# Designing a minibinder against a Marinomonas DUF1330 protein

This site poses a problem of mixed chemistry. Nonpolar side chains on the target's helices and strands lie beside polar and charged ones, so a binder has to cover greasy surface without stranding groups that need water or a hydrogen-bond partner. The target was a DUF1330 domain-containing protein from an unclassified Marinomonas, and the binder had 71 residues.

Target sequence: MEIPLPVFLLIEAVPDPEQTEALNRYLAKVPTVFQTYGAVTVASYDIASQLRSAKMNNSAQVQGEPVSRGIAVISFPDRESILALFNAPAYQALVPDRDLAFKQVAFYIGSEPL

Starting binder: RYEEALRTLEEAAKGIDDPNSFFGKLIAYALKRAALEAGDEEQAREILERGSRSSNPALRNAARKLLRALQ

Predicted complex (target, then binder):
């Protein structure tokens, strides 16, 4: 039996500070749903600062509150597990709260680097 | 009120074993928000002290880190 290579889900998320009730509802259920499909957090980061290209940021002097942003790498047994998670009725039921809770959320499916 | 928010966070944290996971870090963010929305430092500290006595490791860890930051 060959051991399948894991596949990775990358999540970039910016929570909405005005929607903490929706975030709490999402957090109450989503970890169990992820675990059902074999999710294991590989790395998770709170973003302390951001570098921008010269075209996007004309000044290094911009002084503002940091945007709360998280980036996570989560392993799954295979690509099918990720697709099954996002198609599952249990996850789909959480999507309205997810969409309220985050100003931005992006999901990327990555493979093992060559 | 913040009492209901803390109860909801305790329920949410039940499914989270690792405070350093993606969801564990979101619990910490949510606890920080509840403390900030409390309206004064004494209430914020009470929220965090109650969280620091939680049976849930992710919530307890988050609360203790935030209490240390207030010192």
């Amino acid at each position: 039996m060959e051991i399948p290579l894991p596949v990775f889900l990358l999540i970039e998320a910016v929570p909405d500070p005005e929607q903490t009730e929706a975030l709490n509802r999402y957090l109450a259920k989503v970890p169990t749903v992820f675990q059902t499909y074999g999710a294991v957090t590989v790395a998770s980061y709170d973003i302390a600062s951001q570098l921008r290209s010269a075209k996007m940021n004309n000044s290094a002097q911009v002084q503002g509150e940091p945007v709360s942003r998280g980036i996570a790498v989560i392993s799954f047994p295979d690509r099918e597990s990720i697709l099954a998670l996002f198609n599952a009725p249990a996850y789909q039921a959480l999507v309205p709260d997810r969409d309220l809770a985050f100003k931005q959320v992006a999901f990327y499916i990555g493979s093992e680097p060559l | 009120r913040y009492e209901e928010a803390l109860r909801t966070l305790e329920e949410a944290a039940k499914g989270i074993d690792d405070p350093n996971s993606f969801f564990g870090k979101l619990i910490a963010y949510a606890l920080k928000r509840a403390a900030l929305e409390a309206g004064d430092e004494e209430q914020a500290r009470e929220i965090l002290e109650r969280g620091s006595r939680s049976s849930n490791p992710a919530l307890r860890n988050a609360a203790r880190k935030l209490l240390r930051a207030l010192q």

All structures and outcomes here were computed from models of the interface, and none was measured. Each design was made from, and compared with, the best one so far, called the baseline. Changes always refer to binder positions.

## 1. Position 37

Changing E to M at position 37, in helix 2, left the ranking about the same. The glutamate had only grazed target P17 and T20, and methionine made no lasting contact, so little seemed to be at stake. The baseline stayed.

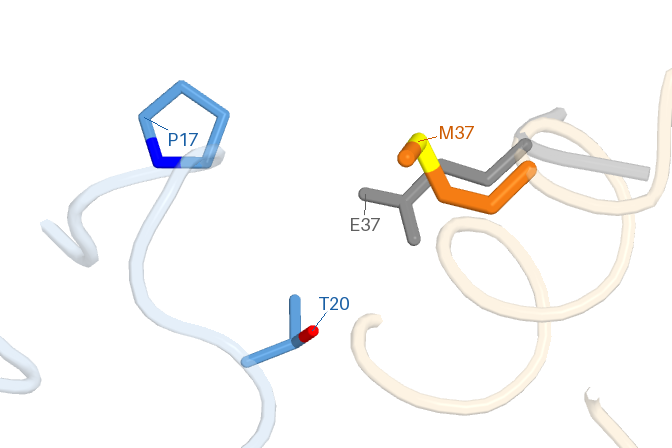
E to M at position 37 near target P17 and T20, with the old side chain gray, the new one orange and target residues blue. The close-ups each come from a single predicted structure, whose polar contacts are dashed; the text goes by what most predictions agree on, which may be fewer bonds.

## 2. Position 23

F to L at position 23, also in helix 2, brought a large predicted loss. The phenylalanine had rested against target V30, P31 and F34, and with leucine the binder could not be placed reliably. This nonpolar patch probably needed the broad, flat ring.

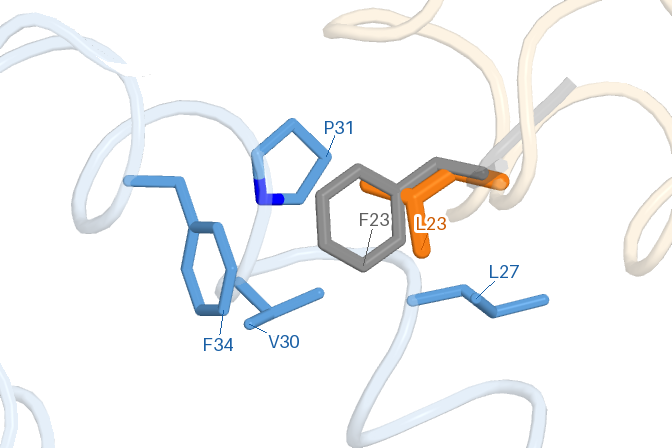
F to L at position 23, with target L27, V30, P31 and F34.

## 3. Positions 9 and 12

L to F at position 9 with A to H at position 12 ranked far worse. In helix 1, binder L9 had lain against target N24, and binder A12 against target L27 and A28. The new complex was too uncertain to interpret. Larger side chains may have crowded the target helix, but neither change was tested alone.

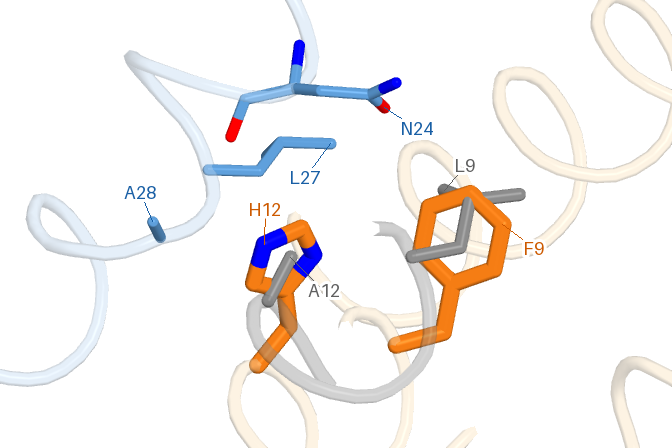
L to F at position 9 and A to H at position 12, with target N24, L27 and A28.

## 4. Position 22

F to H at position 22, in helix 2, was computed to be unfavorable. Phenylalanine had covered I11, A13 and A72 on the target's strands. Histidine kept I11 and A72, reached I74 and made a backbone hydrogen bond with T41, while binder Y29 lost target S68. A smaller, more polar ring apparently suited this greasy surface less well.

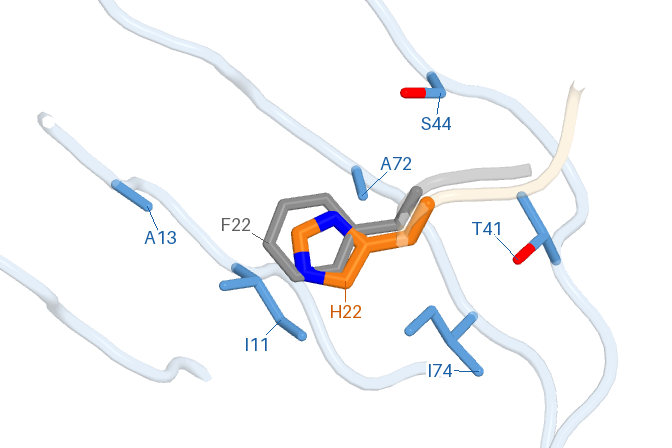
F to H at position 22, with target I11, A13, T41, A72 and I74.

## 5. Position 29

With Y to R at position 29, the binder was much less likely to bind, by the model. The helix 2 tyrosine had met target P15, L23 and S68, whereas arginine gave no dependable arrangement. A flexible, charged chain was probably a poor substitute for a ring against proline and leucine.

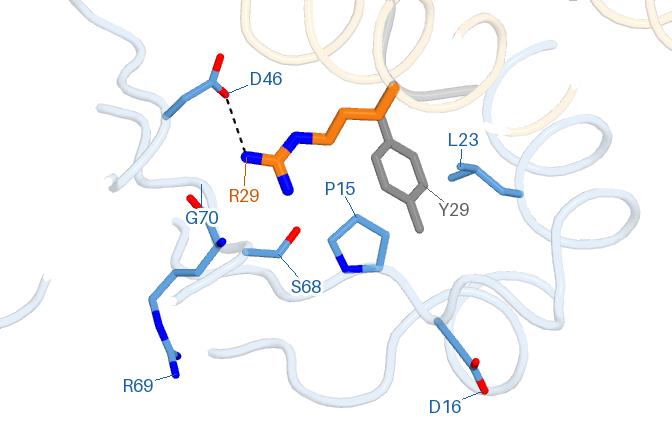
Y to R at position 29, with target residues including P15, L23 and S68.

## 6. Position 12

A to S at position 12 made no appreciable difference to the ranking. Serine kept target L27, gave up A28 and hydrogen-bonded to the backbone of N24, while binder F23 gained target L27. The new bond may only have repaid the cost of taking a hydroxyl out of water. Alanine was retained.

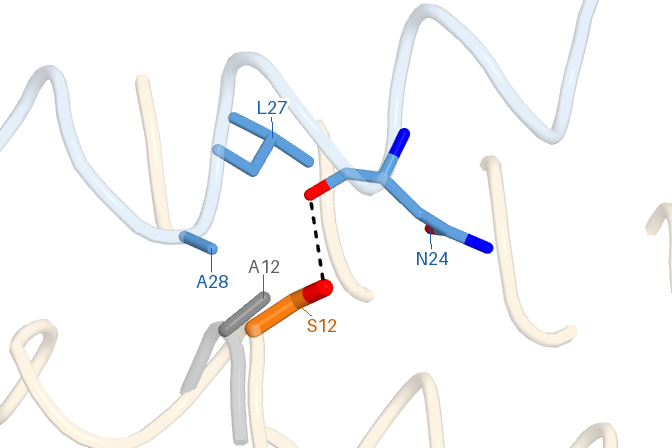
A to S at position 12, with target N24, L27 and A28.

## 7. Position 22

The design with F to T at position 22 ranked far lower. The ring's contacts with target I11, A13 and A72 gave way to a complex the model could not settle. Short, polar threonine presumably covered even less of the strands than histidine had.

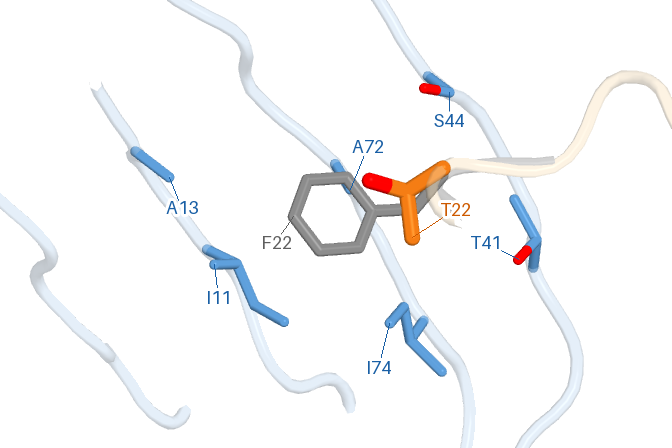
F to T at position 22, with target I11, A13, A72 and I74.

## 8. Position 23

F to Y at position 23 was computed to be strongly unfavorable, and no trustworthy binding geometry emerged. Tyrosine adds only a hydroxyl, which may have lacked room or a partner among target V30, P31 and F34. Taken with leucine, this suggested a need for both the right shape and a nonpolar surface.

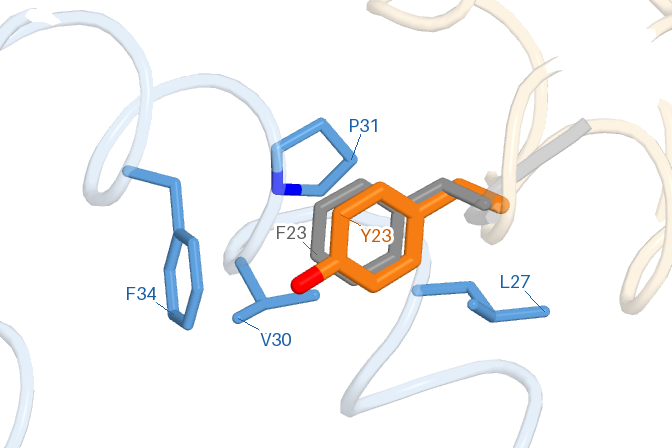
F to Y at position 23, with target L27, V30, P31 and F34.

## 9. Position 25

K to V at position 25, in helix 2, gave a predicted loss. Lysine had lain along target S44 and formed a salt bridge with D46. Valine has neither the reach nor the charge for that, a plausible cause, although the binder's new placement was uncertain.

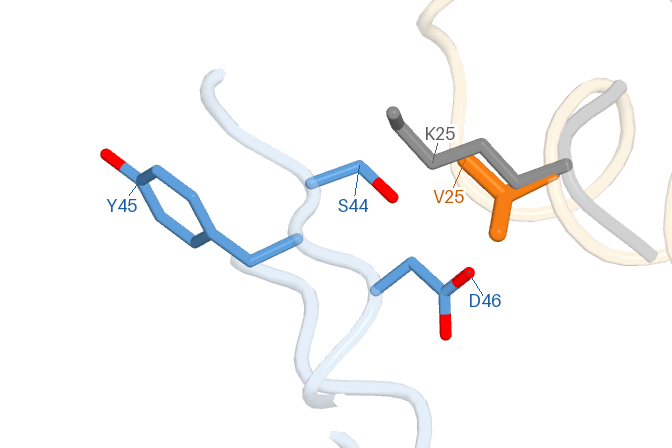
K to V at position 25, with target S44, Y45 and D46.

## 10. Position 27

I to L at position 27, in helix 2, ranked better. Both side chains merely brushed target L27, but binder F23 now reached that residue too, and binder E37 met target T20. Leucine favors helices more than isoleucine does and may have helped seat its neighbors. This design became the baseline.

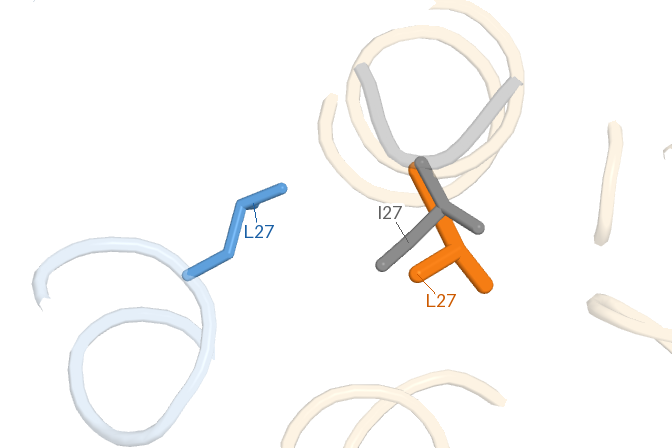
I to L at binder position 27, with target L27.

## 11. Positions 5 and 23

Combining A to D at position 5 with F to V at position 23 produced a large predicted loss and no reliable complex. Binder A5, in helix 1, had hardly reached target N24, while binder F23 had covered target L27, V30, P31 and F34. Losing the ring fitted the earlier results at position 23, but the aspartate may also have contributed.

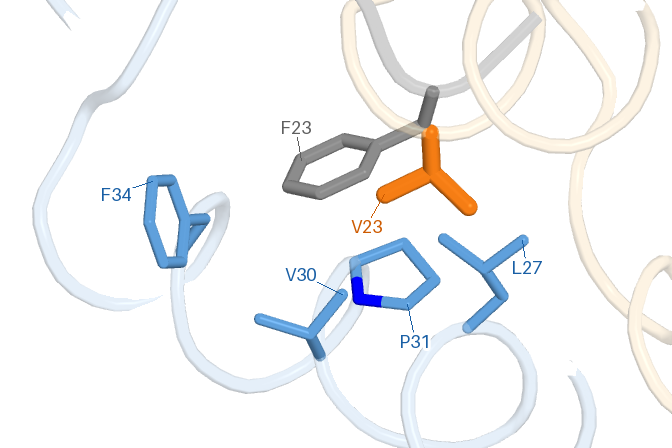
F to V at position 23, with target L27, V30, P31 and F34.

## 12. Position 33

R to L at position 33, in helix 2, ranked far worse. Leucine still touched target P17 and T20 but could not make arginine's hydrogen bond to the P17 backbone, and binder F22 lost target I74. A long, polar side chain seemed better suited here, though these small shifts did not fully explain the size of the loss.

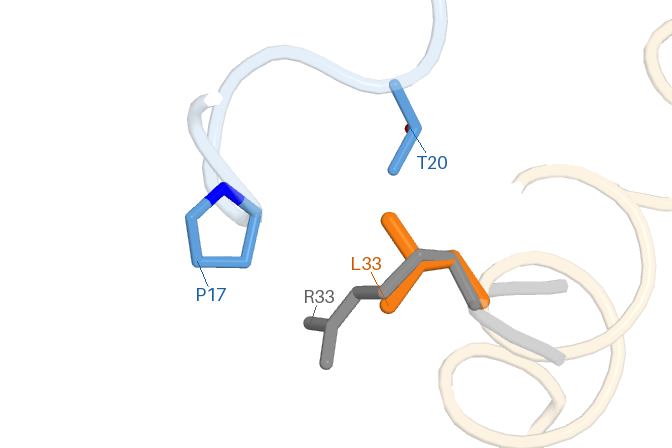
R to L at position 33, with target P17 and T20.

## 13. Position 30

A to S at position 30, in helix 2, made the binder more likely to bind, by the model. Alanine had sat just within reach of target L23, N24 and L27, and serine hydrogen-bonded to N24. Binder A12 shifted from target A28 to N24, binder L9 left N24, and binder E37 lost a hydrogen bond to target T20. Pairing the target's amide with little added bulk probably outweighed those losses. The change was carried forward.

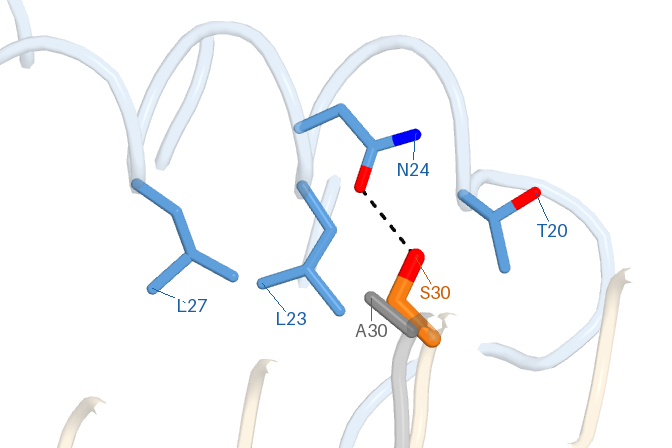
A to S at position 30, with target T20, L23, N24 and L27.

## 14. Position 26

The design with L to N at position 26, in helix 2, ranked lower. Asparagine kept leucine's contacts with target L27 and F102, and binder A12 regained target A28. The likely cost was chemical, since a polar amide now faced nonpolar side chains.

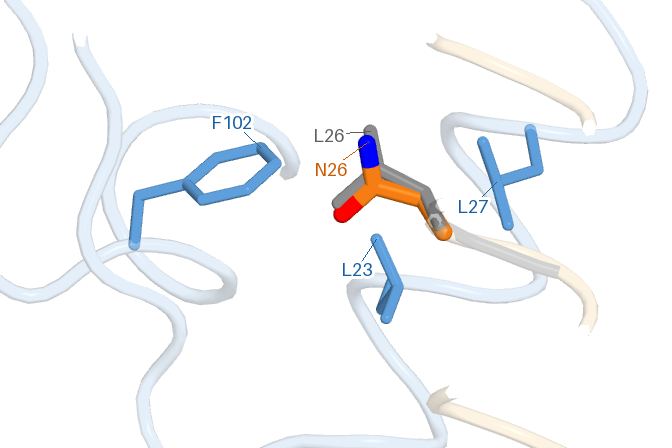
L to N at position 26, with target L23, L27 and F102.

## 15. Positions 8 and 15

T to I at position 8 together with G to F at position 15 was computed to be strongly unfavorable. Isoleucine, like threonine, touched target N24 from helix 1. The loop glycine had skimmed target P31 and Q35, while phenylalanine met T32 and made a backbone hydrogen bond with Q35. Binder A12 moved from target N24 to A28. These contacts did not explain the loss, and neither change could be singled out.

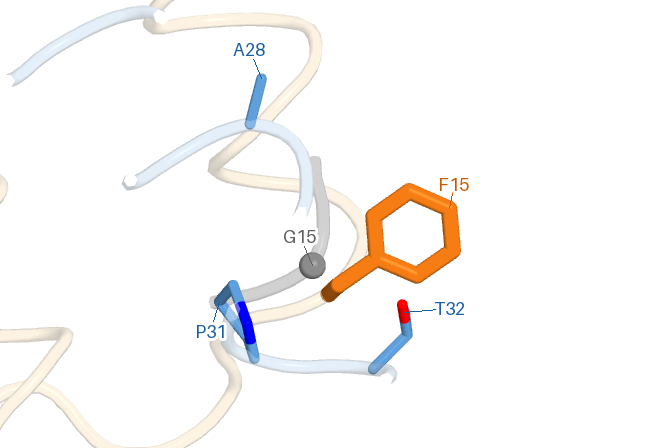
G to F at position 15, with target A28, P31 and T32.

## 16. Position 22

A large predicted loss followed F to N at position 22. Asparagine kept target A72 but lost I11 and A13, and a new hydrogen bond from binder K25 to the backbone of target S44 did not compensate. As with histidine and threonine, the strands appeared to want a larger nonpolar side chain.

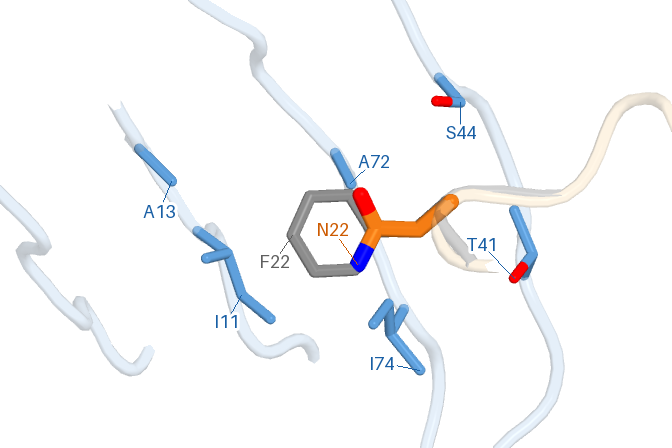
F to N at position 22, with target I11, A13, S44 and A72.

## 17. Position 11

E to D at position 11, in helix 1, ranked about level with the baseline and was not kept. Both acids had only a marginal contact with target A28, so their difference in length probably mattered little.

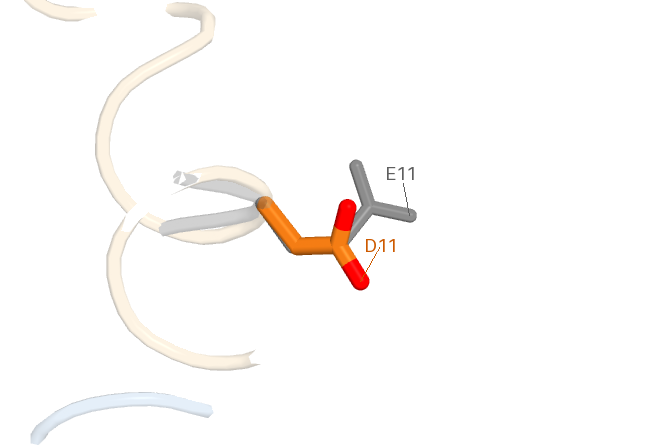
E to D at position 11, with no target residue close enough to be drawn.

## 18. Positions 2 and 61

Y to V at position 2, in helix 1, with N to H at position 61, in helix 4, gave a predicted gain and became the baseline. Neither position held a steady contact with the target before or after, and binder R33 lost its hydrogen bond to the backbone of target P17. The contacts did not account for the gain, and neither change could be credited alone.

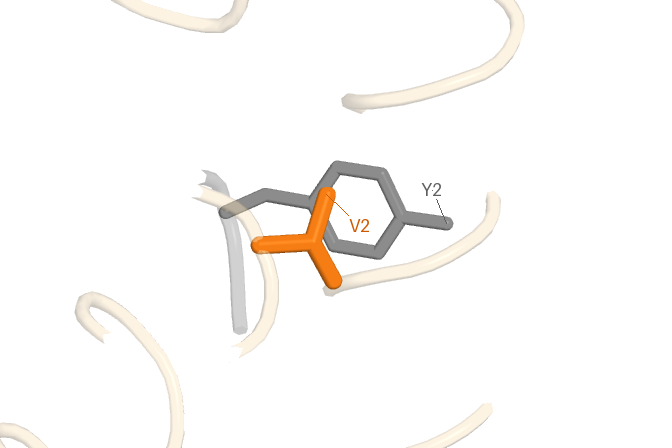
Y to V at position 2, with no target residue close enough to be drawn.

## What the predictions favored

The best design carried Y to V at position 2, I to L at position 27, A to S at position 30 and N to H at position 61. It ranked far better than the start, and its interface was predicted with confidence.

Final binder: RVEEALRTLEEAAKGIDDPNSFFGKLLAYSLKRAALEAGDEEQAREILERGSRSSNPALRHAARKLLRALQ

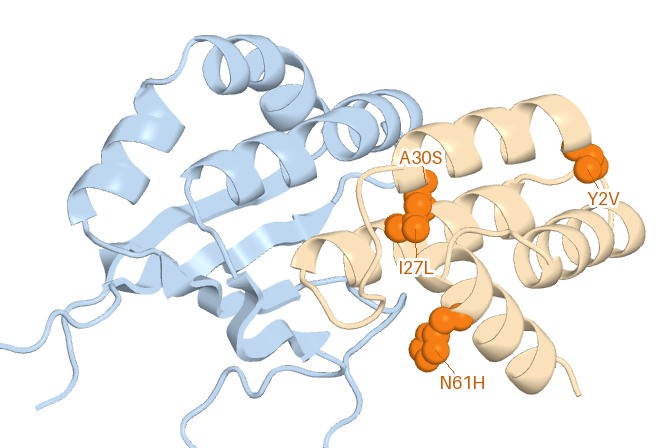
The final complex, with the target pale blue, the binder pale orange and side chains that differ from the start as orange spheres.

Helix 2 carried most of the interface. The predictions favored phenylalanine at position 22, over target I11, A13, A72 and I74, and again at position 23, against target L27, V30, P31 and F34. They also favored nonpolar leucine at position 26, facing target L27 and F102, a tyrosine ring at position 29, against target P15, L23 and S68, and leucine over isoleucine at position 27.

Polar side chains did well beside polar target groups: serine at position 30 by N24, lysine at position 25 by S44 and arginine at position 33 by P17 and T20. The final model showed neither the lysine's salt bridge nor the arginine's backbone hydrogen bond, so those bonds may not explain the preferences.

The changes to avoid, by these predictions, were shrinking or adding polarity to either phenylalanine, putting an amide at position 26 or arginine at position 29, and placing shorter nonpolar residues at positions 25 and 33. Adding bulk around helix 1 and the following loop also ranked poorly, though it was tested only in paired changes.